# Shaping a nanobody against an abasic site processing protein

How can one binder satisfy a surface that mixes an exposed leucine, adjacent histidines and charges of both signs? This site on an abasic site processing protein from Chloroflexota poses that problem for a nanobody. All structures and binding outcomes here are computed predictions, not laboratory measurements.

Target sequence: MCGRFALTQTDEQTLVETFSLSGAVPELAPRYNIAPTQTVATVVRDPESGEYRLEMMRWGLIPSWSKDPSVASKMINARGETVHEKPSFRTALRKRRCLIVADGFYEWQEKGSGPKQPMFITLEDRRPFGMAGLFEFWTEPQSGETLRTCTIVTTAANELMLQFHHRMPVIVPREEYAAWLNPDYADPVQIMPMIRPYPADEMTYYPVSRRVNTVGNDDPSLIERAV

Starting nanobody: EVQLLESGGGEVQPGGSLRLSCAASGFTISESYMSWYRQAPGKQREWVSTISEEGLIVYAESVKGRFTISRDNAKNTLYLQMSSLRAEDTAVYYCATMGDIPSSGYYSSKTYWGQGTLVTVKP

Folding the sequences together gives this model.
């Protein structure tokens, strides 16, 4: 389950160069332990200007038609194989794609009888990357305020991830950012080929401290290699 | 109810072979994520091999070339063919599956374990 990640490389120049951002880029503190229901950094394409900008969204998609915001705790991931047909996701797939910004994510290696071993997974060169995301606008019935919420699209695990889990986030290759973000590519036949496992040989991992299990911990020691 | 039952463990001499079986019930093994793990005395459980939902197969480096994972959909059974066995292969072997919980989430998963079968490679 893709339920924990980090964005530690928050230097403005790095983010602007990586995602071709325009306009104001908010100052971001490094985060080492991003969890469901928290606000996360995303990249969207402005439909009028065509410029890419960084948007803060709540992780946990609430469908625009939902009366009940508690579904958000269940909508932190969307299965890529069926996302084009699910009522919660199919319109967002066509119209409201984003990149959820990270430079690593966590998965827990199952041990059966002992504590699970958290692993930190990154690209080989440690650069920031975009996970395929979908987002929605949800208007809270009581206040009338609009909330932007997002979900991570998942796919079958690649050879590296299979030792930990059967699923992984869809990581979009940089050359596909423009197509993923472009709402003019609204046909699932054009979109679905981008929903696939990232190449295992471009990724790496290492064990980290179980301190990451406590969501309130958020310091650089969380991404240090454990022995 | 998901249940996994391993069998085929026993004593074997170095260089010998064994085939472990894992009979599955409560789900269909075809197109399922299935794994073998092992736990040597005094050690943590370690991953051995996985066959993915799509049939992609991966092995731990320590067993690559000596062990073969497979499944028989007609028998709903996972296998681990072990050959060229060594003393360090002595362990309780477990099969496991990871599956989505069919309740509310589109991505919510749980790992199910068998009870294990002992493999002993004699000195």
């Amino acid at each position: 389950m893709c339920g924990r990640f980090a964005l530690t490389q928050t230097d403005e120049q790095t983010l602007v160069e990586t995602f071709s951002l325009s306009g104001a880029v908010p100052e971001l503190a490094p985060r080492y332990n991003i969890a469901p229901t928290q606000t996360v950094a995303t990249v969207v394409r402005d439909p009028e200007s065509g410029e890419y900008r960084l948007e803060m969204m709540r992780w946990g998609l609430i469908p625009s038609w939902s009366k009940d915001p508690s579904v958000a705790s269940k909508m932190i991931n969307a299965r890529g194989e069926t996302v084009h047909e699910k009522p919660s996701f199919r319109t967002a797939l066509r119209k409201r794609r984003c990149l959820i910004v990270a430079d690593g994510f966590y998965e827990w290696q199952e041990k059966g009888s002992g504590p699970k071993q958290p692993m930190f997974i990154t690209l080989e060169d440690r650069r920031p990357f975009g996970m395929a995301g979908l987002f929605e606008f949800w208007t809270e019935p009581q206040s009338g305020e609009t909330l932007r919420t997002c979900t991570i699209v998942t796919t079958a695990a690649n050879e590296l991830m299979l030792q930990f889990h059967h699923r992984m986030p869809v990581i979009v290759p940089r050359e596909e950012y423009a197509a993923w973000l472009n709402p003019d590519y609204a046909d699932p036949v054009q979109i679905m080929p981008m929903i696939r496992p990232y190449p295992a040989d471009e990724m790496t991992y290492y064990p980290v401290s179980r301190r990451v299990n406590t969501v309130g911990n958020d310091d650089p020691s969380l991404i240090e290699r454990a022995v | 109810e998901v249940q996994l039952l391993e069998s085929g463990g026993g004593e074997v001499q170095p260089g010998g072979s064994l085939r472990l079986s894992c009979a599955a019930s409560g789900f269909t093994i075809s197109e399922s994520y299935m794994s073998w793990y092992r736990q040597a005395p005094g050690k943590q459980r370690e991953w051995v091999s996985t066959i993915s939902e799509e049939g992609l197969i991966v092995y731990a480096e320590s067993v690559k070339g000596r062990f073969t994972i497979s499944r028989d959909n007609a028998k709903n059974t996972l296998y681990l063919q072990m050959s060229s066995l060594r003393a360090e292969d002595t362990a309780v072997y477990y099969c496991a599956t990871m599956g989505d919980i069919p309740s509310s989430g589109y991505y919510s998963s749980k790992t199910y374990w068998g009870q294990g079968t002992l493999v002993t490679v004699k000195p």

Numbering is sequential along each chain and follows no antibody scheme. Every change is in the binder, and each mutant is compared with the parent sequence, the best design up to that point.

## CDR1 and the neighboring loops

What happens with Y33E, replacing a CDR1 tyrosine that hydrogen-bonds to the target's L162 backbone and rests against L162, H165 and H166? Predicted binding is far weaker, and the model cannot place the mutant reliably. Glutamate probably cannot replace the ring's reach and broad surface.

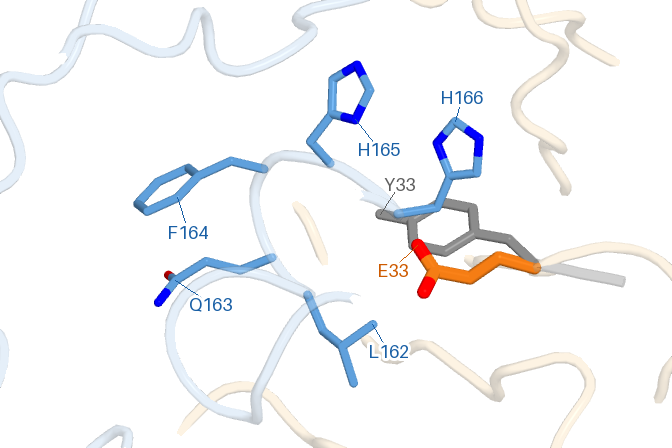
Y33E is overlaid on the parent pose near target L162, H165 and H166, with the old side chain gray, the new one orange and target residues blue. Dashes in these pictures mark polar contacts in a single prediction; the text counts only contacts that most of the models share.

How does L56W+D100R+Y106L fare? In CDR2, L56 lies against target E159 and L162; in CDR3, D100 pairs with target R79 and hydrogen-bonds to H166, while Y106 grazes target K74, M75 and N77. The mutant is a much poorer predicted binder, with no dependable pose. Repulsion between arginines is plausible, though the changes are not separated.

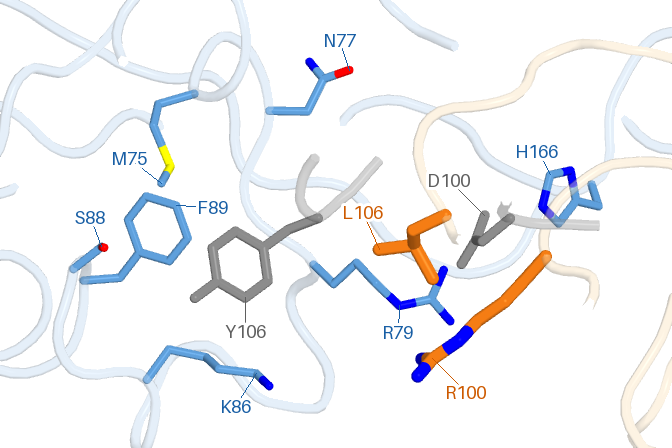
D100R and Y106L are overlaid on the parent pose near target M75, N77, R79 and H166.

## CDR3 and its surroundings

What does G105L do at a CDR3 position with no steady target contact? It is expected to help, and joins the parent sequence. The leucine only brushes target K74, which hardly explains the gain.

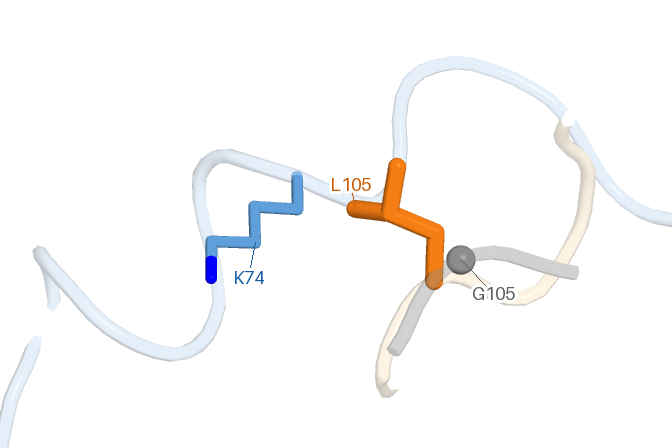
G105L appears beside target K74.

What about P102D+S108T+S109T, where only S109 has a steady contact, a hydrogen bond to target H165? Predicted binding is stronger, so all three are kept. D102 forms a salt bridge with target R79, T108 grazes target M1, and T109 rests on both histidines. Binder D100 also packs against target R79, and binder Y106 hydrogen-bonds to target K74. A second carboxylate beside the arginine may contribute.

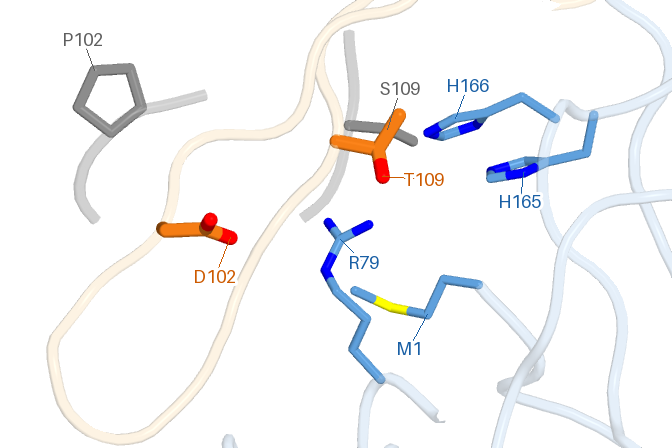
S109T and P102D are shown with target M1, R79, H165 and H166.

## The CDR2 and CDR3 surfaces

What follows from E53Q+V58L+D102I+S104T? E53 contacts target H166, V58 covers target E159 and L162, D102 pairs with target R79, and S104 skims target K86. By the model, this mutant is far less likely to bind, and its placement is uncertain. Losing the salt bridge is one possible cause.

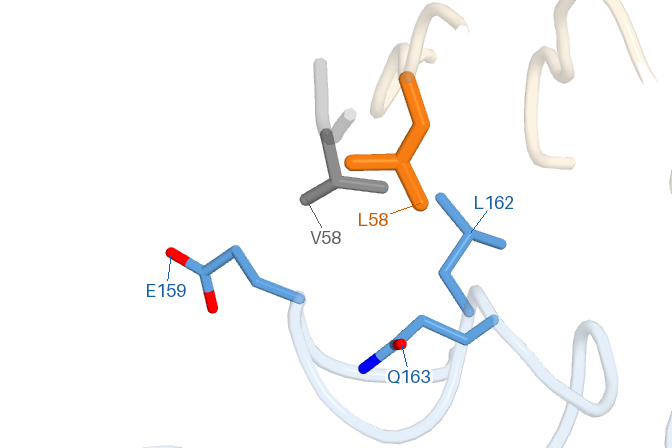
V58L is shown with target E159, L162 and Q163.

And Y33I+S52Y+L105I+T111N? Y33 and S52 meet target L162, L105 now lightly touches target W65, M75, S88 and F89, and T111 hydrogen-bonds to target E110. The combination is expected to hurt badly, and no convincing pose emerges. Removing one ring and adding another may spoil the fit around the target leucine.

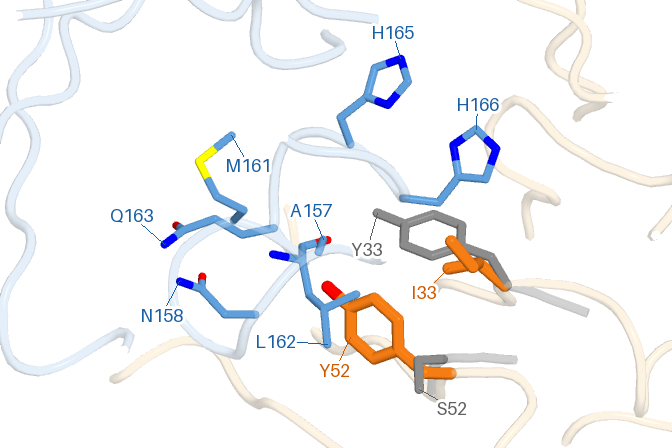
Y33I and S52Y are overlaid on the parent pose near target L162, H165 and H166.

Does the reversal L105G matter, given those light contacts? Predicted binding becomes much weaker. Glycine still grazes target M75 and F89, but binder E53 and D100 lose their packing against target H166 and R79, respectively. Leucine may restrain a loop that glycine leaves too flexible, which would also fit the earlier gain.

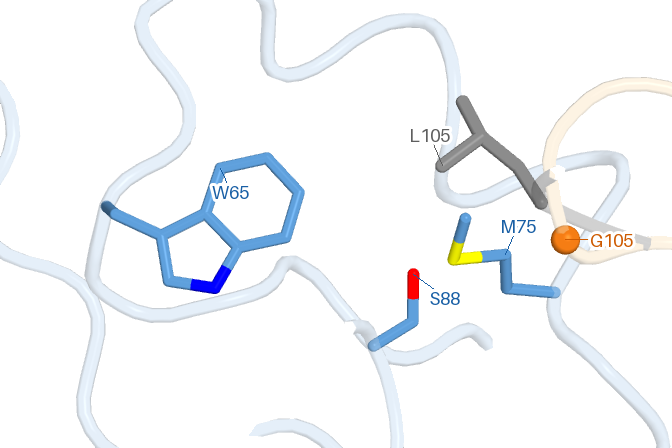
L105G appears with target W65, M75 and S88.

What comes of G99L, at a CDR3 glycine with no steady target partner? The mutant is a better predicted binder and becomes the parent sequence. Leucine finds no partner either, and binder D100 loses its packing against target R79, so the contacts do not explain the result.

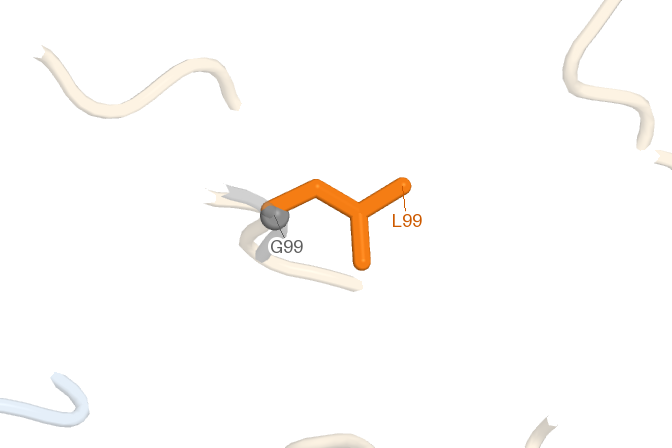
G99L is shown with no target residue close enough to draw.

How does the model treat Y33Q+T50I+L56R+Y107Q? Y33 and T50 hydrogen-bond to the target's L162 backbone, L56 covers target E159 and L162, and Y107 lies on target R79 while hydrogen-bonding to T154. It finds binding far less likely. R56 gains a salt bridge to target E159, but both backbone hydrogen bonds vanish, Q33 retains only target H166, and Q107 makes only glancing contacts. Those losses probably outweigh the new charge pair.

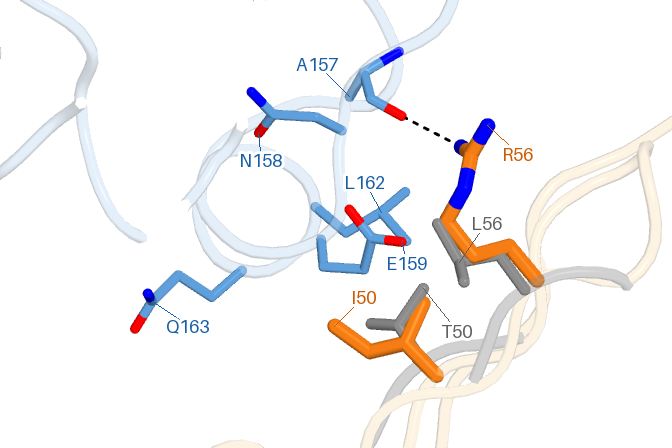
L56R and T50I are shown near target E159, L162 and Q163.

Where does E31T+L56I+S103L+Y107W lead, when E31 and S103 lack steady contacts and L56 and Y107 sit as just described? Predicted binding strengthens, and all four changes carry forward. W107 spreads across target strand residues N77, A78 and R79, I56 keeps leucine's partners, and T31 and L103 make no steady contact. Binder D102 regains its bridge to target R79, which had lapsed. The larger ring may suit the strand, but its share is not isolated.

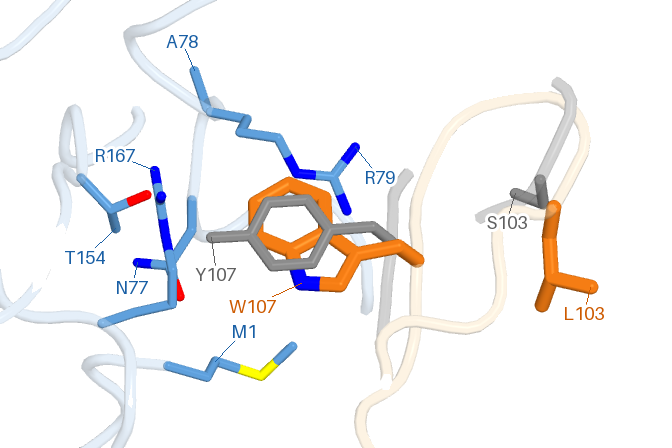
Y107W and S103L appear with target N77, A78, R79 and T154.

What is the effect of S52I, at a small CDR2 residue touching target L162? The result is a far poorer predicted binder. Isoleucine still meets that leucine, but binder I56 loses target E159 and L162, and binder Y33 loses target H165, although CDR3 gains some contacts. The branched side chain seems to wedge its neighbors away.

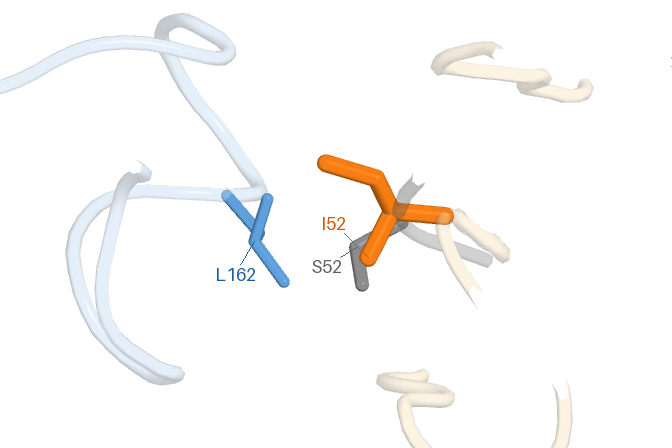
S52I is shown beside target L162.

What about M98K+W107Y+T109I+T111S? M98 rests on target H165 and H166, W107 on the target strand, T109 on target H166, and T111 on target E110. Together the changes are expected to hurt greatly. K98 adds a salt bridge to target E110 and hydrogen bonds to target F164 and H165, yet Y107 covers less of the strand and binder D102 trades target R79 for K86. The new polar bonds may not repay the lost packing and the cost of stripping water from lysine.

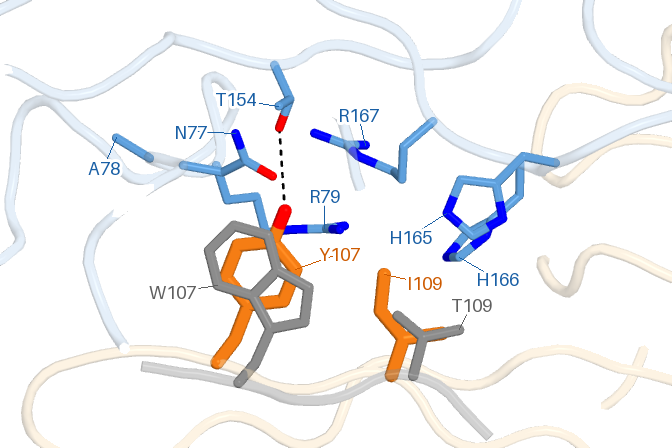
W107Y and T109I appear with target N77, R79, T154, H165 and H166.

How does S52G+I56L+D102R compare, given that S52 and I56 touch target L162 and D102 pairs with target R79? Predicted binding falls steeply. G52 scarcely reaches the target leucine, L56 keeps that contact, and R102 has no steady partner. Since earlier parents carry L56, the charge reversal and the missing serine are the likelier causes.

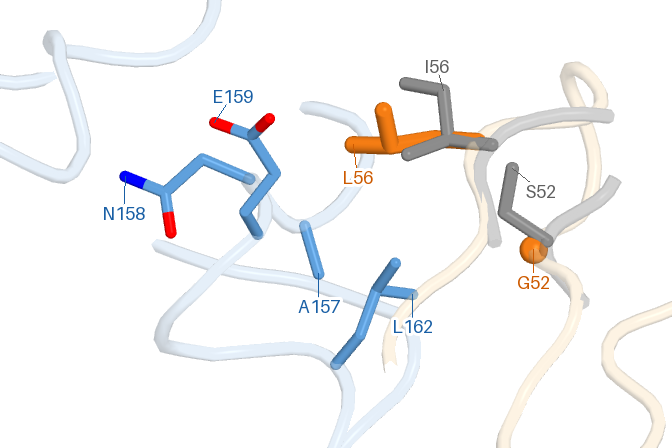
I56L and S52G are shown with target N158, E159 and L162.

What does E53H do to a CDR2 residue lying against target H166? Predicted binding is essentially unchanged, and the parent sequence stays. The new histidine leaves that partner and grazes target A156, suggesting that the original contact is dispensable.

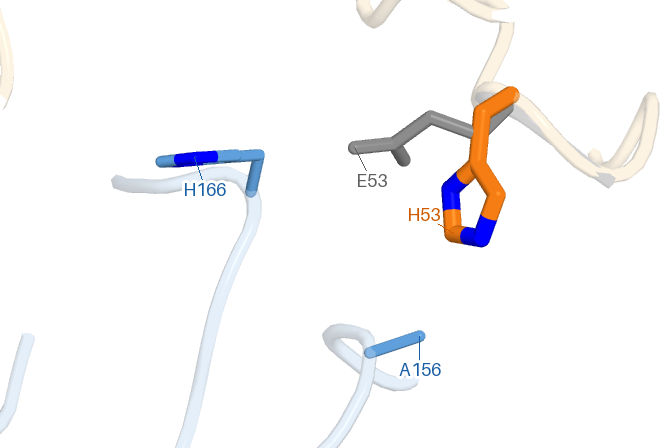
E53H appears with target A156 and H166.

## The whole interface

The best design carries E31T+L56I+G99L+P102D+S103L+G105L+Y107W+S108T+S109T. It is a far better predicted binder than the start, with a confidently modelled interface.

Final nanobody: EVQLLESGGGEVQPGGSLRLSCAASGFTISTSYMSWYRQAPGKQREWVSTISEEGIIVYAESVKGRFTISRDNAKNTLYLQMSSLRAEDTAVYYCATMLDIDLSLYWTTKTYWGQGTLVTVKP

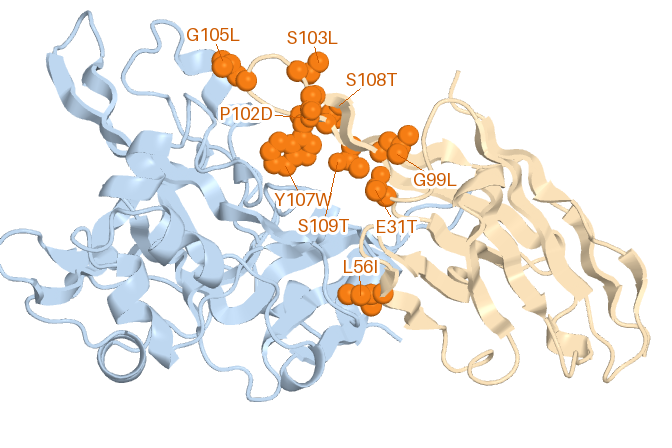
The final complex shows the target in pale blue and the binder in pale orange, with side chains that differ from the start as orange spheres.

What does this target want from a binder? Around target L162, the predictions favor hydrogen bonds to its backbone from binder Y33 and T50, a small serine at 52, and aliphatic side chains at 56 and 58. Near target R79, they favor binder aspartates at 100 and 102 and a broad aromatic ring at 107. Binder M98 and T109 cover the target histidines, T111 and the framework meet the target's E110 loop, and leucine is preferred to glycine at binder positions 99 and 105.

The clearest things to avoid in the binder, each predicted from a single change, are glutamate at 33, isoleucine at 52 and glycine at 105. Positive charge at 98, 100 or 102 also looks unfavorable, though that evidence comes only from combined changes.